A glutamate on a loop, set between two leucines, marked the binding site on this actinomycete glyoxalase-like domain-containing protein. Beside it ran largely hydrophobic strands, with arginines nearby. The binder was a nanobody, numbered here sequentially along its chain. Every structure and binding effect described here was a computed prediction, not a measurement.

The target: MLDHLVYAGPDLADAVARVAAVTGVTPVPGGRHVGVGTANHLADLGAGMYLEVIGPDPEQPDPDAPRPFGIDDLTEPALVAWAVRTADIDATIAAARAHGFDPGDATEMSRETGDGETLRWRLTPPSVPGTLHPFLIDWGSTPHPTTRDLPSLPLLMVTGTHPDPDSVLAVTDALGLELLVRRAAKAGLTAALRTPEGRQVALS

The starting nanobody: QVQLVESGGGLVRTGGSLRLSCAASGSDLFSYISKWYRQAPGLQREWIATILIGVPNEYASSVEGRFTGSRENEETVYLYLNNLEPEDTAVYYCEVSRVLGSDKYWGQGTQVTVSS

Structure prediction before any mutation:
Amino acid sequence: MLDHLVYAGPDLADAVARVAAVTGVTPVPGGRHVGVGTANHLADLGAGMYLEVIGPDPEQPDPDAPRPFGIDDLTEPALVAWAVRTADIDATIAAARAHGFDPGDATEMSRETGDGETLRWRLTPPSVPGTLHPFLIDWGSTPHPTTRDLPSLPLLMVTGTHPDPDSVLAVTDALGLELLVRRAAKAGLTAALRTPEGRQVALS
Amino acid sequence: QVQLVESGGGLVRTGGSLRLSCAASGSDLFSYISKWYRQAPGLQREWIATILIGVPNEYASSVEGRFTGSRENEETVYLYLNNLEPEDTAVYYCEVSRVLGSDKYWGQGTQVTVSS
């Protein structure tokens, strides 16, 4: 199932402000990826899904390696990636490979919280920009981000555009997931969301 | 767990119209893709419409211009059948699947019969 959508921008505060302007909801601070040079803000998409708003962390020095999701090359905020939640990442990788999609190898990630707990999860490498291919995430016993009191932005629909829609659909088929993808010159994701006033808006 | 009930089928003459509905219980249909299928006697189930939010719906070429889908609330999806032909005689099924998920639910179907 969808774990989260990634809305990335070259300026984190501007990306958060753009989400707030479009939706009427301001994503709240999530965490800092120390050494990676990024931080995020979060909103609840309902049904155990969330929105990650990610960008450069101005309180960190510039990292040695490029930031994930092609952030260093962005000129404006956009939906750039999506993550698939799995309870068994090794089995999911093996099944995907058997169906012709290689998400890469899982790596373990951890960080300690300010109260001394160690948070651990496993994920596959970040998606190659412009492919719309997902990465996989396995939270294990770590409490999911949606267990926090996050501001609500119910997800109504996700659609994609891509110069070669079959390349995206081959991946979603290999994972047993459904996504509508239309042919267009530029790869993109669009999320339809419900605002607190009950209106439908789009984020892309 | 989502349960779906289709209704609105019946007997209609060629050129007639019907409105089918697909009502959910046990959940709303937030973050679900809604589709309509039909199955004529002795044939395989055929996709006919996908009801989308924020972009135009998609239709099979056999029904485009005659059938129109809509989602009027969180629990019900409609299919308006216009200019019906005898070849449209089938059992019509509603299916919902979670966007970027694997949950999939089917209704039991509603019969449409088009007489000449």

At the outset, the binder's Lys35 formed a salt bridge with that glutamate, Glu178, and its Glu58 formed another with the target's Arg182. Binder residues Ser31 in CDR1 and Leu100 in CDR3 made backbone-to-backbone hydrogen bonds with the target. Each variant was built on the best design so far, the current lead, and compared with it.

The first swap, Val55Glu, replaced a CDR2 valine that rested against the target's Arg182. It was predicted to be neutral, and the starting design remained the lead. The glutamate formed a salt bridge with Arg182 and touched Thr159, but the cost of desolvating the charges may have offset the gain.

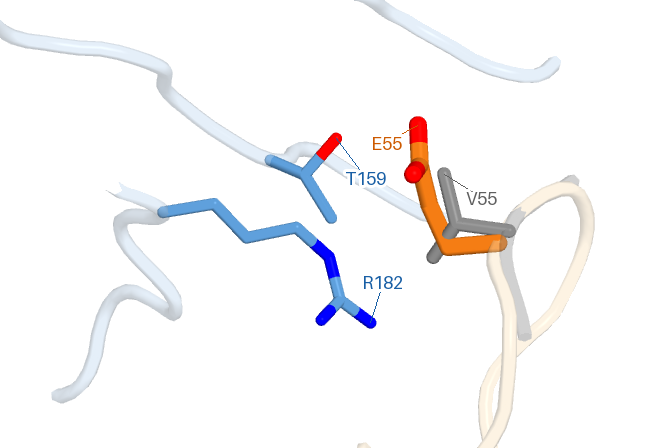
Val55Glu beside Thr159 and Arg182, with the old side chain gray, the new one orange and target residues blue. Each close-up shows one of several predicted models, with close polar atoms joined by dashes; the discussion ignores those that don't recur across predictions.

Phe30Gly, Gly54Asp, Ser97Arg and Val99Met came together. Phe30 had lain against the target's Leu156 and Arg194, and Val99 against Met157 and Val158, while Gly54 grazed Gln200 and Ser97 grazed Glu178. The set was predicted to be strongly deleterious and was dropped. The variant could not be placed reliably on the target, so no contacts explained the loss.

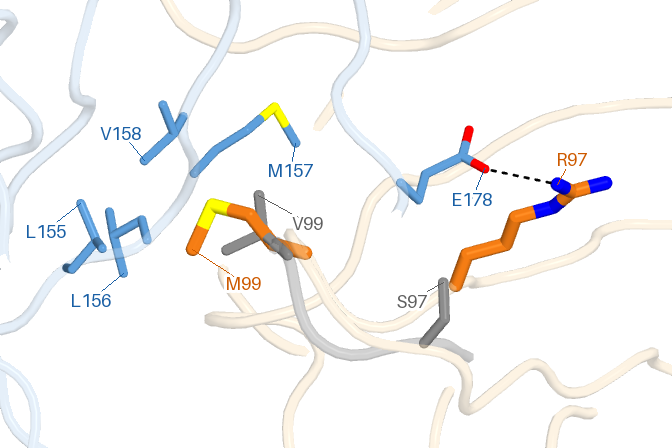
Val99Met and Ser97Arg with target residues Leu155 to Val158 and Glu178.

Another variant combined Tyr32Phe, Pro56Tyr and Ser102Leu. Tyr32 had brushed the target's Leu156 and Met157, Ser102 had brushed Gly176 and Leu177, and Pro56 had hydrogen-bonded through its backbone to Arg182. A large deleterious effect was predicted, and the lead stood. The binding position became uncertain. Removing proline may have loosened CDR2, though that swap was not isolated.

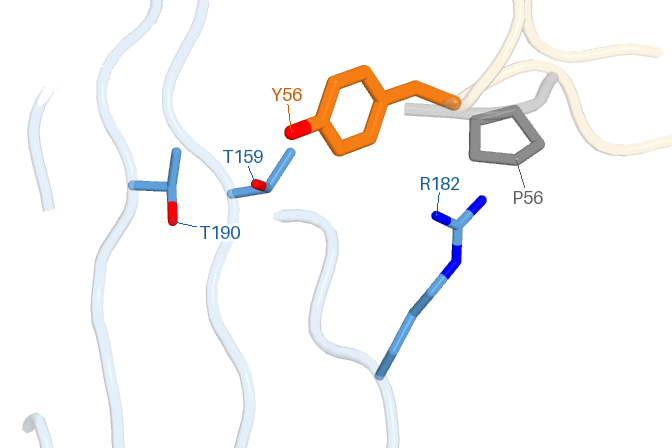
Pro56Tyr, laid onto the earlier design's pose, near the target's Thr159, Arg182 and Thr190.

Leu52Ile, Glu58Asp, Ser97Leu and Leu100Ile followed. Leu52 had touched the target's Leu180, Glu58 had paired with Arg182, and Ser97 had skimmed Glu178. Leu100 had nestled among Leu2, Trp82, Val158 and Leu179, its backbone bonded to Leu2 and Glu178. Predicted to be highly deleterious, the combination was discarded. It gave no dependable arrangement, although most of its swaps altered only side-chain branching or length.

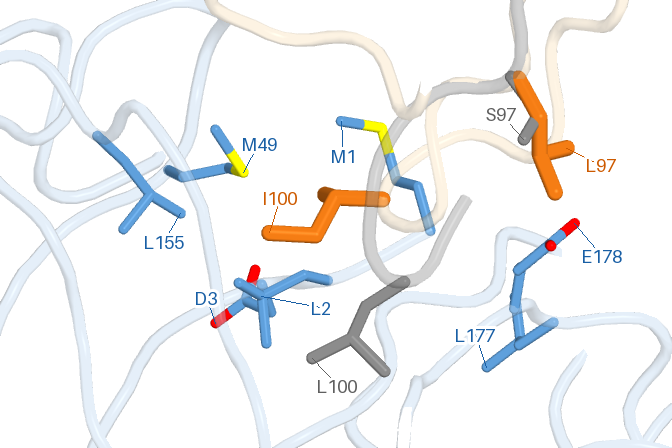
Leu100Ile and Ser97Leu, laid onto the earlier design's pose, near the target's Leu2, Leu177 and Glu178.

Phe30Val, Ser31Tyr, Leu52Ile and Val55Leu altered CDR1 and CDR2 together. Ser31 had made backbone bonds with the target's Leu155 and Leu156, Phe30 had met Leu156 and Arg194, Leu52 had met Leu180, and Val55 had met Arg182. The prediction was deleterious, leaving the lead unchanged. With the variant's placement unresolved, the cause stayed open.

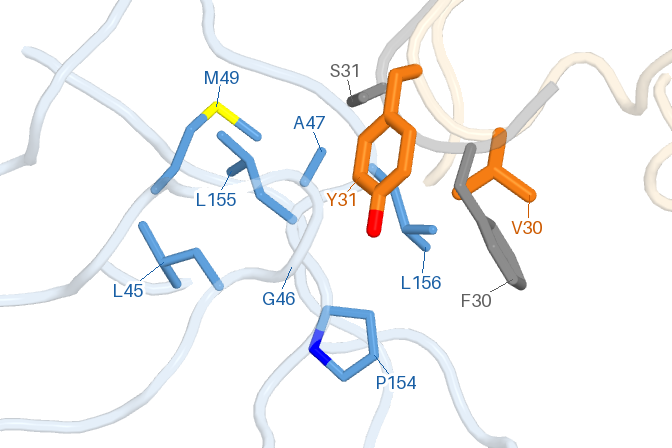
Ser31Tyr and Phe30Val near the target's Met49, Pro154, Leu155 and Leu156.

Ser31Thr, Ile53Leu and Leu100Val changed both backbone-pairing residues, along with a CDR2 isoleucine that leaned on the target's Leu156 and Gln200. Together they were predicted to be severely deleterious, and none was kept. Again no trustworthy complex emerged. Threonine and valine branch close to the backbone and might have disturbed its pairing.

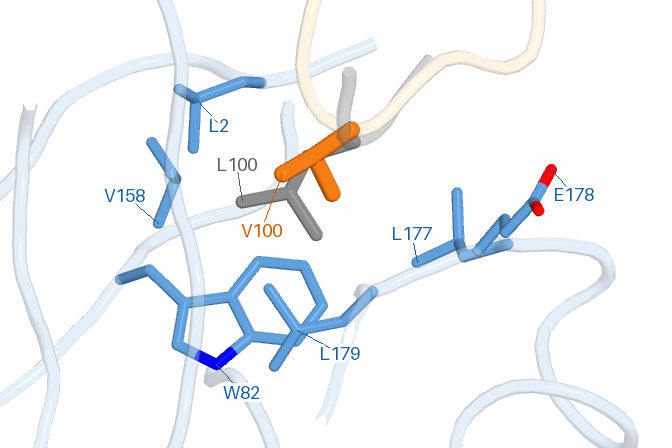
Leu100Val among the target's Leu2, Trp82, Val158 and Leu179.

Phe30Asn, made alone, removed the CDR1 ring that lay against the target's Leu156 and Arg194. It was predicted to be strongly beneficial, and this variant became the current lead. Asn30 retained only the contact with Leu156, but the binder's Ser31 now pressed against Leu155 and its Ile53 reached Met157. The smaller, polar side chain probably let neighboring residues settle more closely onto the target.

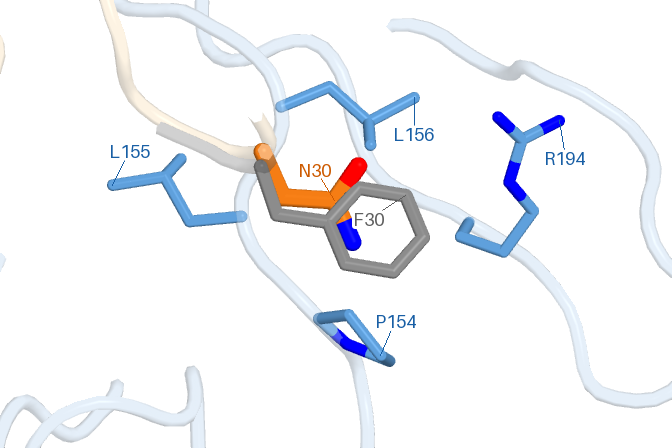
Phe30Asn beside the target's Leu155, Leu156 and Arg194.

Asn30Trp then replaced the asparagine touching the target's Leu156. This swap was predicted to be deleterious, so Asn30 stayed. Tryptophan touched the same leucine and found no new partner. Taken with the phenylalanine result, this suggested that aromatic bulk suited the position poorly.

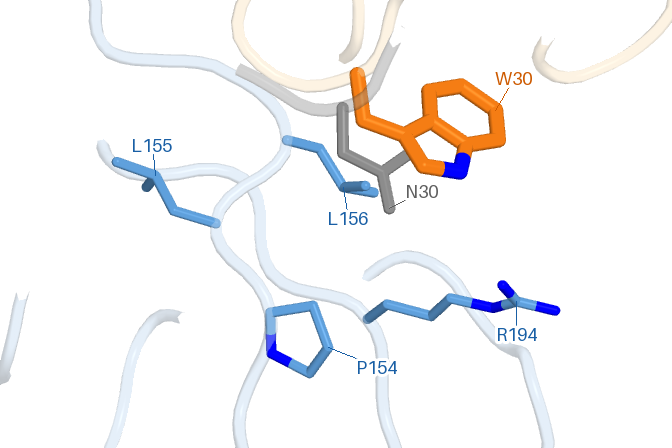
Asn30Trp beside the target's Leu155, Leu156 and Arg194.

Asn30Val, Val55Gln, Glu58Val and Val99Met were tried as a group. In the lead, Asn30 touched the target's Leu156, Val55 touched Thr159 and Arg182, Glu58 paired with Arg182, and Val99 covered Met157 and Val158. The predicted effect was heavily deleterious, and the group was rejected. Val30 kept Leu156, Gln55 kept only Thr159, Val58 met Leu180, and Met99 added Leu155. The Arg182 salt bridge was gone, and the binder's Ser31 lost its backbone pairing and packing with Leu155, despite another hydrogen bond to that residue. Either loss could have outweighed the new hydrophobic contacts.

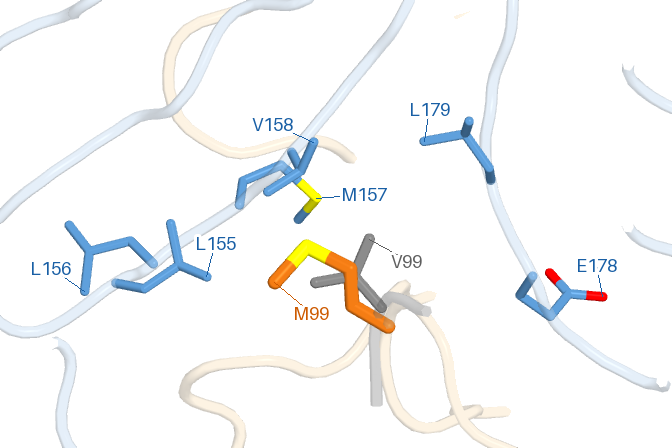
Val99Met beside the target's Leu155, Met157 and Val158.

Ile53His exchanged the CDR2 side chain seated on the target's Leu156 and Met157. On its own it was predicted to be strongly deleterious, and isoleucine was retained. Histidine reached the same residues, but the binder shifted and its Ser31 lost the backbone bonds to Leu155 and Leu156. A flat, polar ring apparently fitted this hydrophobic patch badly enough to disturb the neighboring loop.

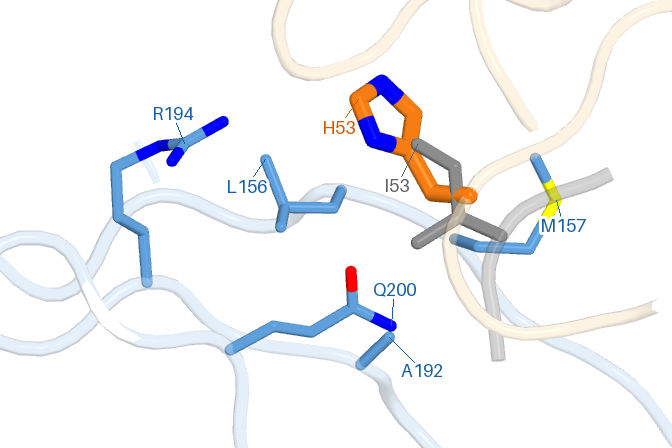
Ile53His near the target's Leu156, Met157 and Ala192.

Ile33Leu, Gly54Leu and Leu100Gly spanned all three CDRs. Ile33 had touched the target's Met157 and Glu178, Gly54 had no lasting partner, and Leu100 had lain against Leu2, Trp82 and Leu179 while pairing through its backbone. The trio was predicted to be beneficial and was carried forward as the current lead. Leu33 added Leu180, Leu54 spread over Ala192, Gln200, Val201 and Ala202, and the binder's Ile53 also reached Ala192. Gly100 gave up the side-chain contacts but kept the backbone bonds to Leu2 and Glu178. The new hydrophobic coverage may have more than repaid that loss.

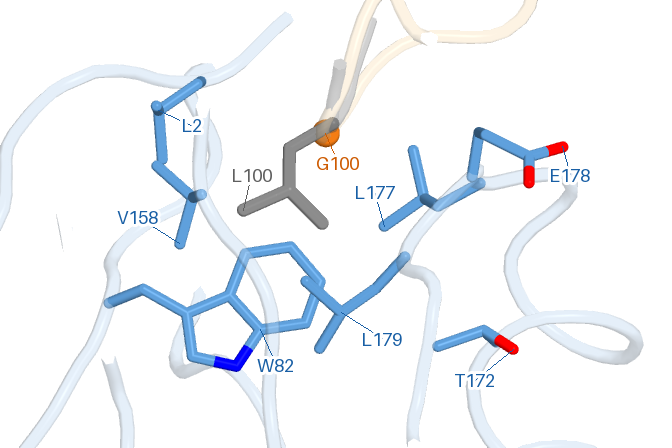
Leu100Gly near the target's Leu2, Trp82, Glu178 and Leu179.

Val55Gln, Ser97Ala, Val99Ile and Lys104Arg came next. Val55 had rested on the target's Arg182 and Val99 on Val158, while Ser97 and Lys104 made only glancing contact with Glu178. A beneficial effect was predicted, and all four entered the lead. Gln55 hydrogen-bonded to Thr159 while still touching Arg182, and Ile99 covered both Met157 and Val158. Ala97 sat against Glu178, and Arg104 formed a salt bridge with it, although the binder's Leu54 lost Ala192. Closer fit around the glutamate plausibly helped, but no swap could be credited alone.

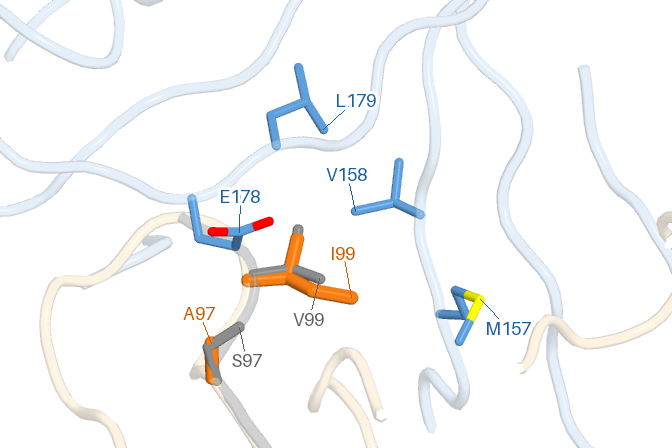
Val99Ile and Ser97Ala with the target's Met157, Val158 and Glu178.

A further variant carried Ser31Lys, Tyr32Phe, Ile53Leu and Gly100Phe. Ser31 had touched the target's Met49 and bonded to Leu155 and Leu156, with Tyr32 brushing Leu156 and Met157. Ile53 had covered Leu156, Met157 and Ala192, and Gly100 had paired with Leu2 and Glu178. The set was predicted to be sharply deleterious and was abandoned. Phe32 only skimmed Met157, Leu53 added Gln200, and Phe100 lodged among Leu2, Trp82, Val158 and Leu179. However, Phe100 lost the bond to Leu2, and Lys31 merely touched Leu156. Extra packing seemingly could not replace backbone pairing.

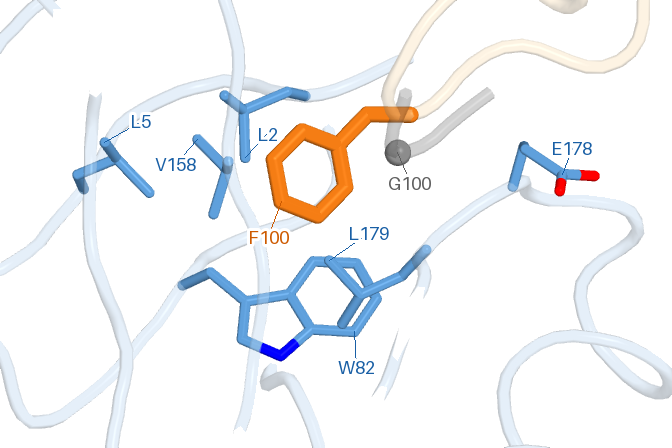
Gly100Phe among the target's Leu2, Trp82, Val158 and Leu179.

Leu33Ile restored the original residue where the CDR1 leucine lay against the target's Glu178 and Leu180. The reversal was predicted to be deleterious, and leucine stayed. Isoleucine touched only Met157. Leucine branches farther from the backbone, which probably positioned it better against the glutamate's loop.

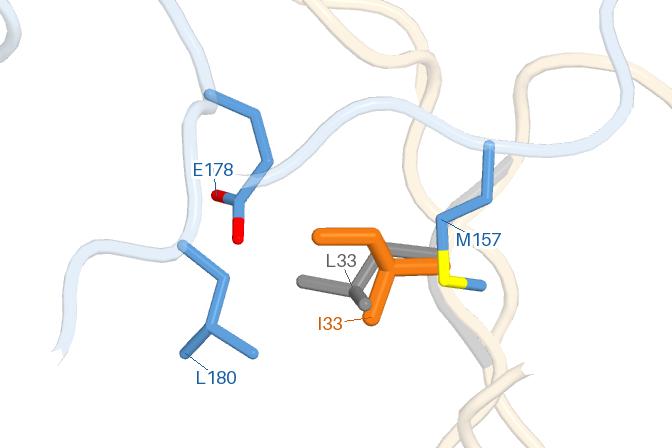
Leu33Ile with the target's Met157, Glu178 and Leu180.

Leu29Lys, Ser31Thr and Leu33Met all fell in CDR1. Leu29 had grazed the target's Leu156, Ser31 had touched Met49 and bonded to Leu155 and Leu156, and Leu33 had met Glu178 and Leu180. These swaps were predicted to be strongly deleterious, and the lead held. Lys29 found no stable partner, Met33 kept only Leu180, and Thr31 touched Met49 and Leu155 without the backbone bonds. Losing those bonds likely counted for more than the salt bridge gained between the binder's Lys35 and Glu178.

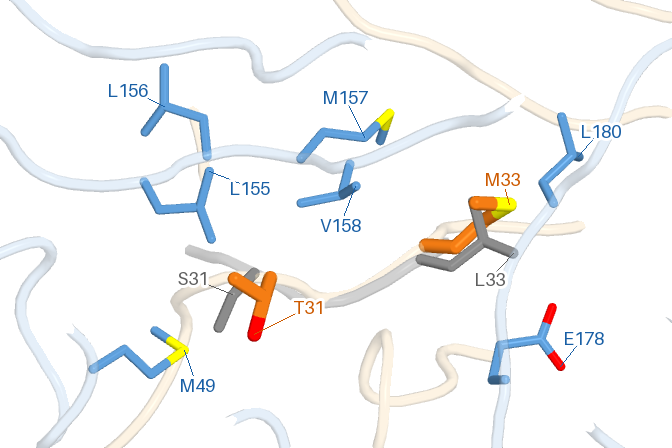
Ser31Thr and Leu33Met near the target's Met49, Leu155, Leu156 and Leu180.

The best design overall carried Phe30Asn, Ile33Leu, Gly54Leu, Val55Gln, Ser97Ala, Val99Ile, Leu100Gly and Lys104Arg. Their combined effect was predicted to be strongly beneficial relative to the start, and the interface was modelled with confidence.

Its sequence: QVQLVESGGGLVRTGGSLRLSCAASGSDLNSYLSKWYRQAPGLQREWIATILILQPNEYASSVEGRFTGSRENEETVYLYLNNLEPEDTAVYYCEVARIGGSDRYWGQGTQVTVSS

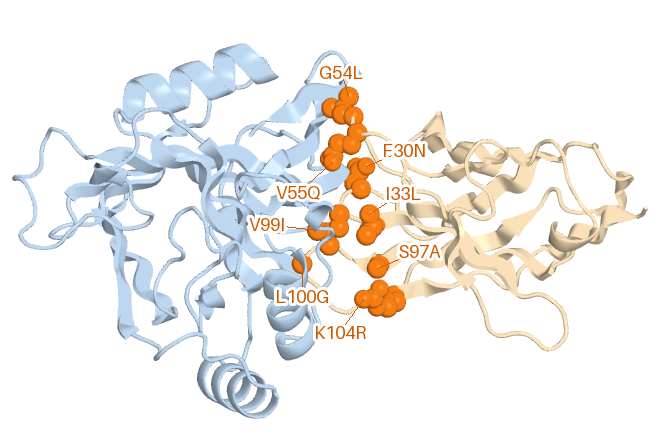
The final complex, with the target pale blue, the binder pale orange and side chains that differ from the start as orange spheres.

The predictions favored a binder that paired its backbone with this target through small residues: Ser31 with the target's Leu155 and Leu156, Gly100 with Leu2 and Glu178, and Gly101 with Glu178. Between these anchors they favored aliphatic side chains of particular shape, with the binder's Leu33 and Leu52 on Leu180, Ile53 on Leu156 and Met157, Leu54 on Gln200 to Ala202, and Ile99 on Met157 and Val158. The best design also supplied polar partners, setting its Arg104 against the target's Glu178, Glu58 against Arg182, framework Glu74 against Arg194 and Gln55 against Thr159, though none was tested alone in that design.

Single swaps gave the firmest guidance, favoring asparagine over aromatic rings at binder position 30, leucine over isoleucine at 33, and isoleucine over histidine at 53. Every variant that replaced Ser31 was predicted to be deleterious, though always alongside other swaps. Above all, the predictions argued against gaining side-chain contacts at the expense of backbone hydrogen bonds.